A binder for this SRPBCC domain-containing protein from Dyadobacter faces a mixed chemical problem. The site has aromatic and aliphatic side chains, which favor burial, alongside acidic ones, which need water or a polar partner. All structures and binding outcomes here come from computation, not experiment.

Target sequence: MDQPLFVTNSITINAPAPAVWDALVNPEKTKQYMFGCEAISTWQPGDELLWKGVADGQEVVYVKGNVISIDQGKRLEYTTFDPNDASMEDVAENHLHVIYELREENGQTILTASQGDFATVARGKDRYEEVFNGGLGWTPMLEKIKAMLES

The starting design is a helical minibinder of 77 residues: SEERLERLREKYRRYVRELERRREEAREAGDEEELEIVERLLRRVRRDPLFAILMGVEGPRPPSTPEEIREFIVVKQ

Modelled complex:
Amino acid sequence: MDQPLFVTNSITINAPAPAVWDALVNPEKTKQYMFGCEAISTWQPGDELLWKGVADGQEVVYVKGNVISIDQGKRLEYTTFDPNDASMEDVAENHLHVIYELREENGQTILTASQGDFATVARGKDRYEEVFNGGLGWTPMLEKIKAMLES
Amino acid sequence: SEERLERLREKYRRYVRELERRREEAREAGDEEELEIVERLLRRVRRDPLFAILMGVEGPRPPSTPEEIREFIVVKQ
């Protein structure tokens, strides 16, 4: 029986939870750490989420998905799928999930990011190894968010 | 903190050493499938801008082409 396979990493940011939350949902902030890409969504459950960038003056949608659930300032879950991968069918079982969780402690915020379940998606083991990255996982991206918010 | 950054640095060093060991083993075993996987992982970790900063080396320019951005945008997976 397959066990769940997620990449999970945490970071402590010297900023209040509302500021960390803004960095996660505000496209002007997401572009600063996600390689120029804006997260575009109404952030209502069920609604579409797009990660858009610009290449050669044209908009490119790198990732699409849906908002699964949102607890304002505390937890956000959305799905992801690469719309540019012609080899993979756009069906729910091929979508990964990203989960952000925020907890405030002593004027700081602990941000936890989880991505999975790699055990259930096509080419999941290879995709897991690329994200797991020897245990680094999401840490490089979390460090960029921390640096942005503490500057 | 300097302590936190040094821990990250050591994680990167350990991972690169592990990948280089896997590559050597794959070469010795003639395992072409494993060799392809490991070389792809080495390219990914060495292209990570944080790697260059932490190791004090000249790093890659920020990703700017669609192909580069697709490689590094972690939410794509």

Each round mutates the template, meaning the best binder so far.

## Round 1: I69E

The mutation I69E brings a large predicted loss. In the template, this helix 4 isoleucine rests against target Y62, whereas the variant cannot be placed reliably on the target. Burying a carboxylate against an aromatic ring is a likely cost.

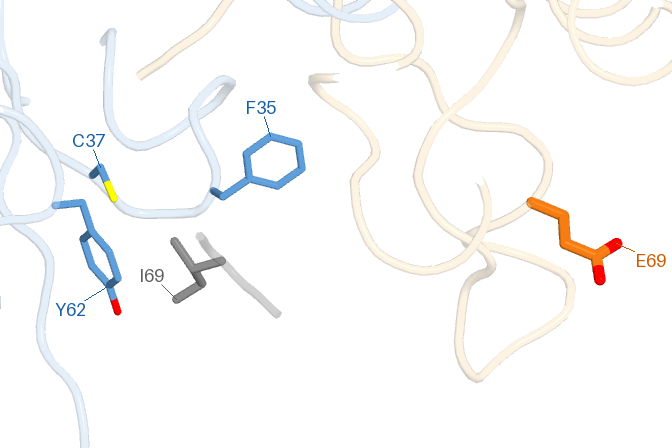
I69E is overlaid on the template's pose near target F35, C37 and Y62, with the old side chain gray, the new one orange and target residues blue. The close-ups each come from a single predicted structure, whose polar contacts are dashed; some don't hold up in repeat predictions, and the text doesn't count them.

## Round 2: R44N and K76E

Together, R44N and K76E are predicted to be very harmful. Binder R44 originally touches target E130, and binder K76 lies against target V63 and D82. The variant has no dependable binding geometry. Removing positive charge near these acids may be responsible, but neither mutation is tested alone.

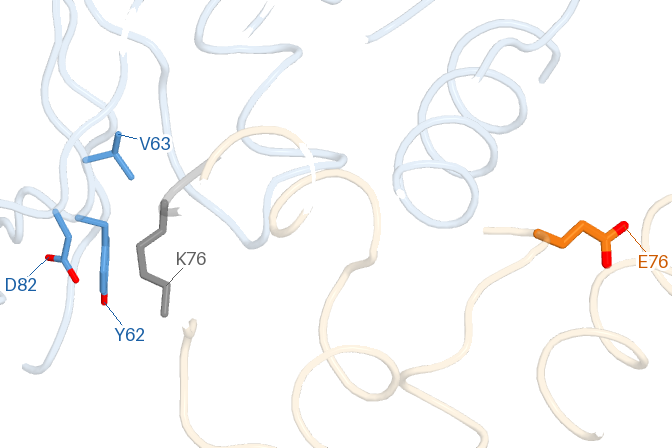
K76E is overlaid on the template's pose beside target Y62, V63 and D82.

## Round 3: L50A

L50A is predicted to be helpful and enters the template. The helix 3 leucine touches target P140 and E143, while alanine keeps only P140. Elsewhere, some contacts lapse, but binder I73 gains target F35, W51 and V63. The smaller side chain may let helix 4 settle more closely against these hydrophobic residues.

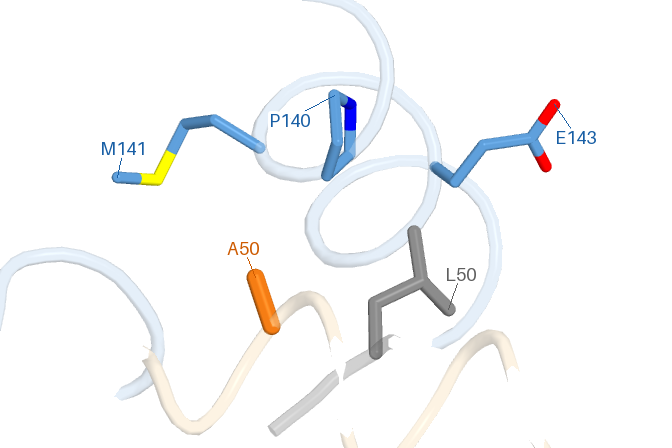
L50A is shown with target P140, M141 and E143.

## Round 4: D48I and I73W

With D48I and I73W, computed binding goes down sharply. Binder loop residue 48 trades a faint contact with target F35 for one with N133. Tryptophan at 73 retains target M34, C37, W51, Y62 and V63 but loses F35. Its bulk may fit poorly, although the loop mutation could also contribute.

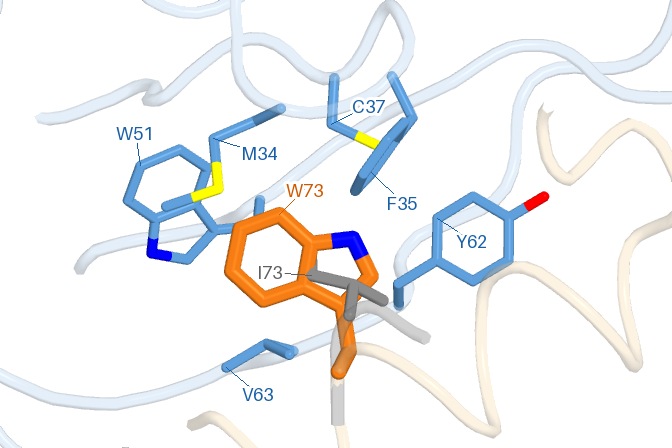
I73W is shown among target M34, F35, C37, W51, Y62 and V63.

## Round 5: R40K

The R40K variant is predicted to bind worse. Either side chain forms a salt bridge from helix 2 to target E130. However, binder R44 exchanges its own bridge for a hydrogen bond to that residue's backbone, and binder I73 loses target F35 and W51. Conserving charge apparently does not conserve the surrounding geometry.

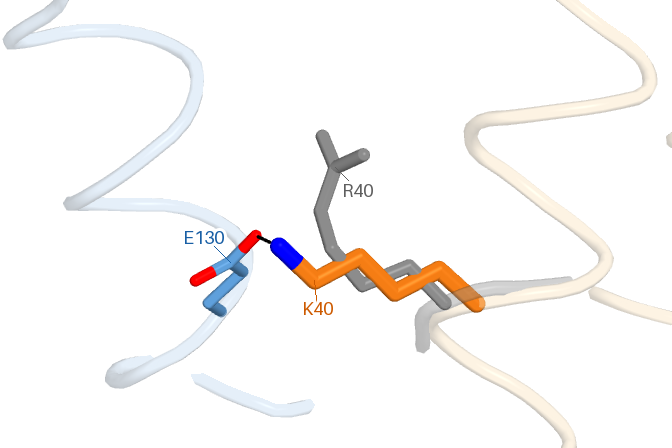
R40K is shown beside target E130.

## Round 6: R70L

R70L produces a large predicted loss. The helix 4 arginine lies against target Y62 and N84. Leucine keeps only Y62, the binder shifts, and its I73 loses target F35 and C37. A long side chain with a polar tip probably suits this boundary between aromatic and polar surface.

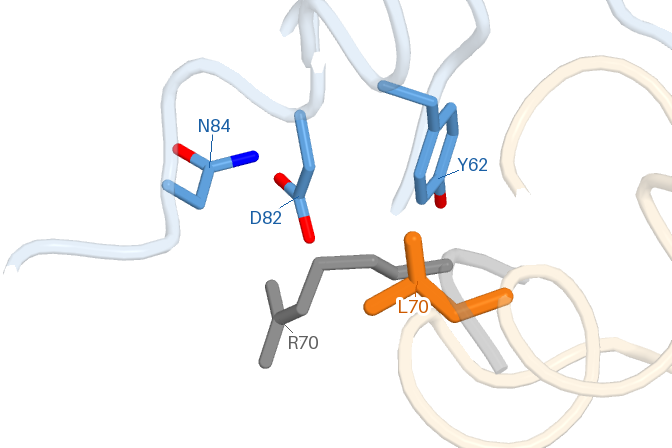
R70L appears with target Y62, D82 and N84.

## Round 7: L5R and K76N

Combining L5R with K76N is predicted to be harmful. Binder position 5, in helix 1, gives up a marginal contact with target E143. In helix 4, asparagine keeps target W138 but loses the lysine's contact with M141 and its hydrogen bond to the G137 backbone. Shorter reach is a plausible cause, though L5R may share responsibility.

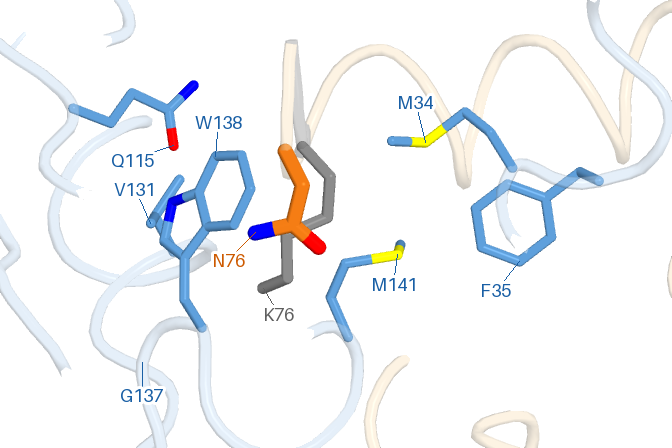
K76N is shown with target residues including G137, W138 and M141.

## Round 8: P66R

P66R gives a predicted gain and is carried forward. Proline in helix 4 touches target A55 and Y62, whereas arginine meets V60 and Y62. The binder's terminal Q77 also rearranges its hydrogen bonds. The benefit may come from reaching target V60 or from relieving proline's backbone constraint.

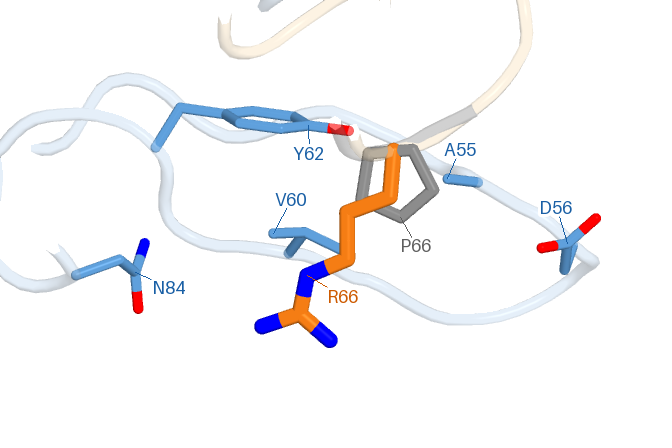
P66R appears with target A55, D56, V60, Y62 and N84.

## Round 9: R61P and K76Q

With R61P and K76Q, computed binding goes up, and both join the template. Binder loop position 61 has no lasting target contact before or after. Residue 76 leaves target V131, N133, G137 and W138 for M34, F35 and M141, and its backbone hydrogen-bonds to target Q115. Binder Q77 gains hydrogen bonds to target W51 and Y78. This reseated terminus could explain the gain, but so could a loop stiffened by proline.

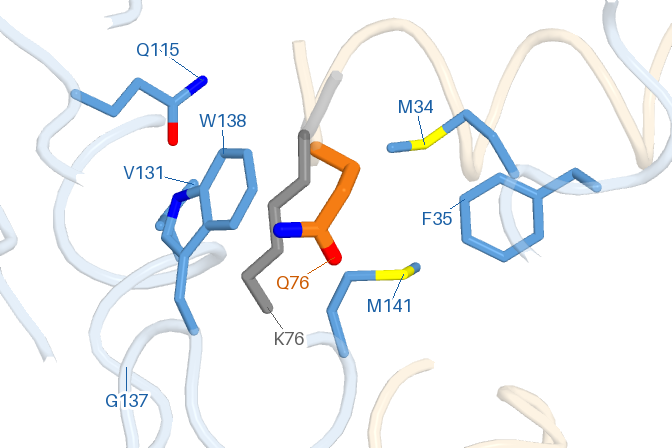
K76Q is shown with target residues including M34, F35, Q115 and M141.

## Round 10: L41I

L41I is predicted to be harmless but offers no advantage, so the template stays. Both isomers lie against target E129 and E130, suggesting that branching matters little at this helix 2 position.

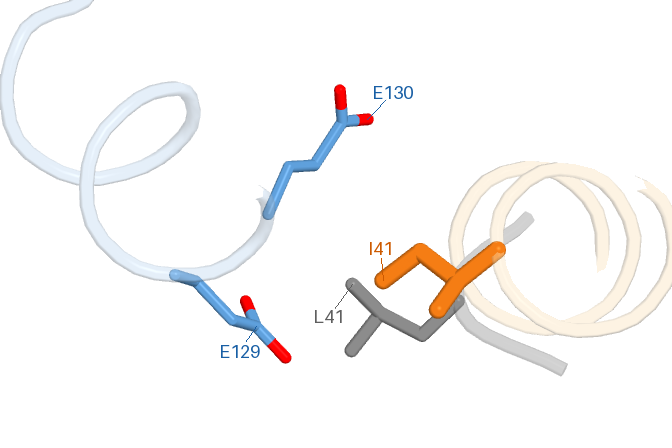
L41I is shown beside target E129 and E130.

## Round 11: D48G

The D48G variant is predicted to bind worse. Aspartate touches target F35, while glycine makes no persistent contact. Binder P49 picks up F35, but binder F51 loses target N133 and P140. Glycine may loosen the loop that positions helix 3.

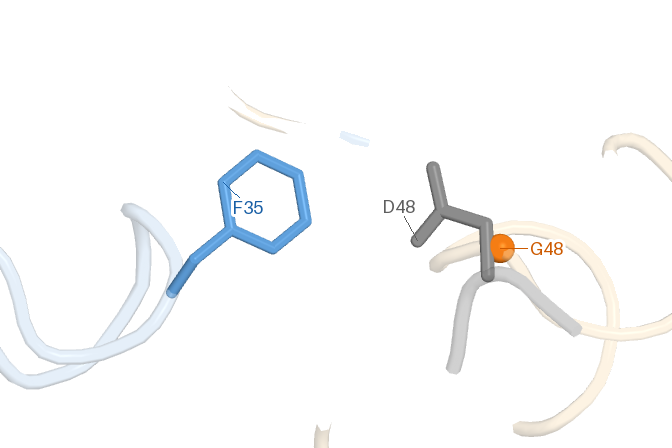
D48G is shown beside target F35.

## Round 12: L41N

L41N leaves computed binding essentially unchanged and is not retained. Asparagine only grazes target E129 and E130, which leucine contacts more fully, while binder R44 gains a hydrogen bond to target N133. Either that bond compensates, or packing at position 41 contributes little.

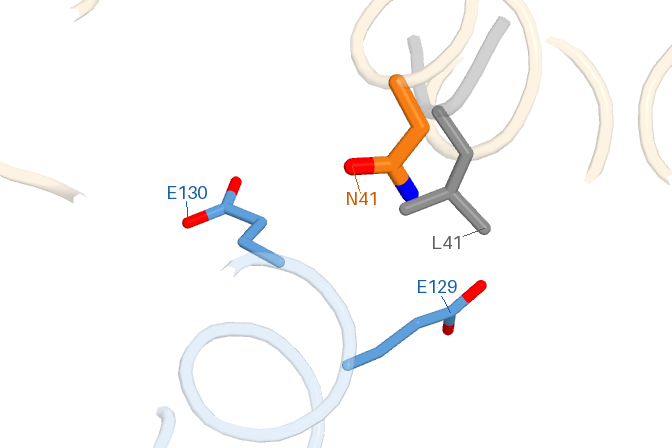
L41N appears with target E129 and E130.

## Round 13: S64A

S64A is predicted to be harmless, and the template keeps its serine. This loop residue brushes target A55, and alanine has no regular partner. The hydroxyl seems dispensable.

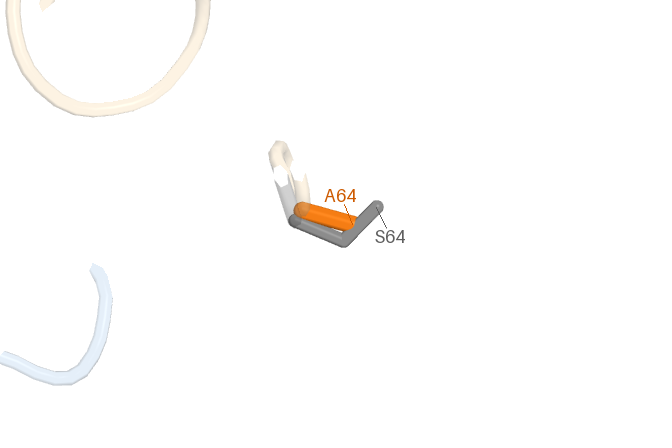
S64A is shown with no target residue near enough to draw.

## Round 14: R44Y and F72Y

The pair R44Y and F72Y causes a large predicted loss. Tyrosine at 44 meets target E130 more fully than arginine does, and residue 72 stays against target F35. However, binder D48 and I73 both lose F35. Either the new ring at 44 or the added hydroxyl at 72 could disturb the fit.

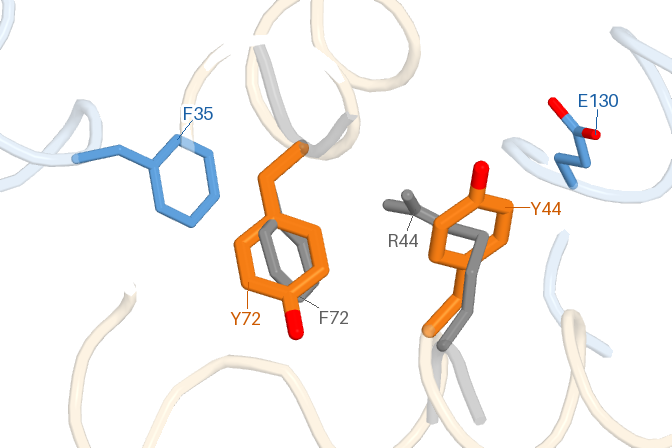
R44Y and F72Y are shown with target F35 and E130.

## Round 15: R66E

With R66E, computed binding holds about level, and arginine stays in the template. Glutamate touches the same target residues, V60 and Y62. Tolerance of charge reversal suggests that the earlier gain here reflects side-chain reach or proline removal rather than positive charge.

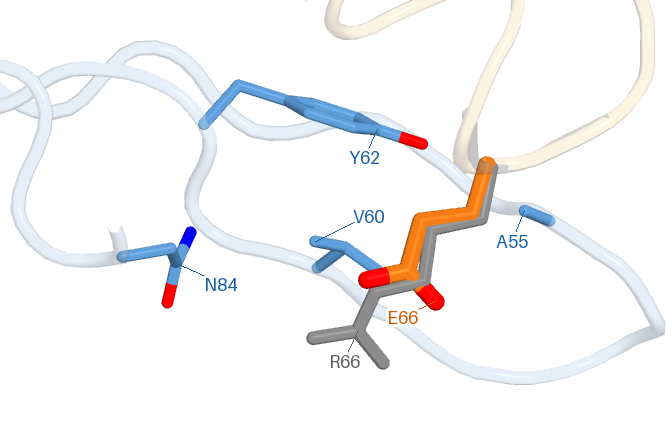
R66E appears with target A55, V60, Y62 and N84.

## Round 16: Q76L

Q76L is predicted to be very harmful. Glutamine's contacts with target M34, F35 and M141 disappear, along with its backbone hydrogen bond to target Q115. The binder shifts, placing leucine against target V63 and D82. Glutamine's shape and polarity may help hold the terminus in place despite its hydrophobic neighbors.

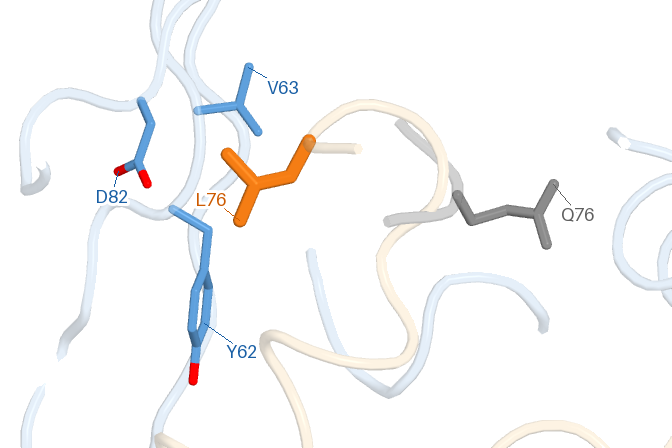
Q76L is shown near target Y62, V63 and D82, with the template overlaid on the new pose.

## The resulting design

The best design carries L50A, R61P, P66R and K76Q and is predicted to bind far better than the starting binder.

Its sequence: SEERLERLREKYRRYVRELERRREEAREAGDEEELEIVERLLRRVRRDPAFAILMGVEGPPPPSTREEIREFIVVQQ

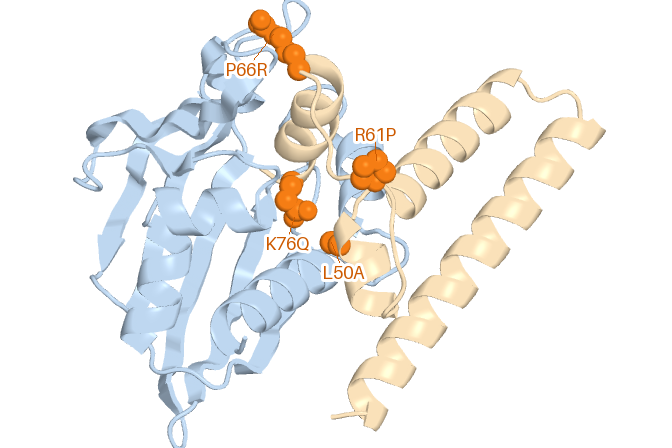
The final complex shows the target in pale blue and the binder in pale orange, with mutated side chains as orange spheres.

The predictions favor a hydrophobic face on helix 4, with binder I69 against target Y62, binder F72 against target F35, and binder I73 among target M34, F35, C37, W51, Y62 and V63. Beside it, they favor arginine at 70, which bridges to target D82 in the final model, and glutamine at 76, next to the hydrogen-bonding binder Q77. Elsewhere, they prefer arginine at 40 opposite target E130, aspartate at 48 and a small side chain at 50.

Binder positions 41 and 64 tolerate the mutations tried, and 66 accepts a long side chain of either charge. The predictions argue against glutamate at 69, leucine at 70 or 76, lysine at 40 and glycine at 48. Larger aromatics at 72 or 73, and glutamate or asparagine at 76, also warrant caution, although that evidence comes only from paired mutations.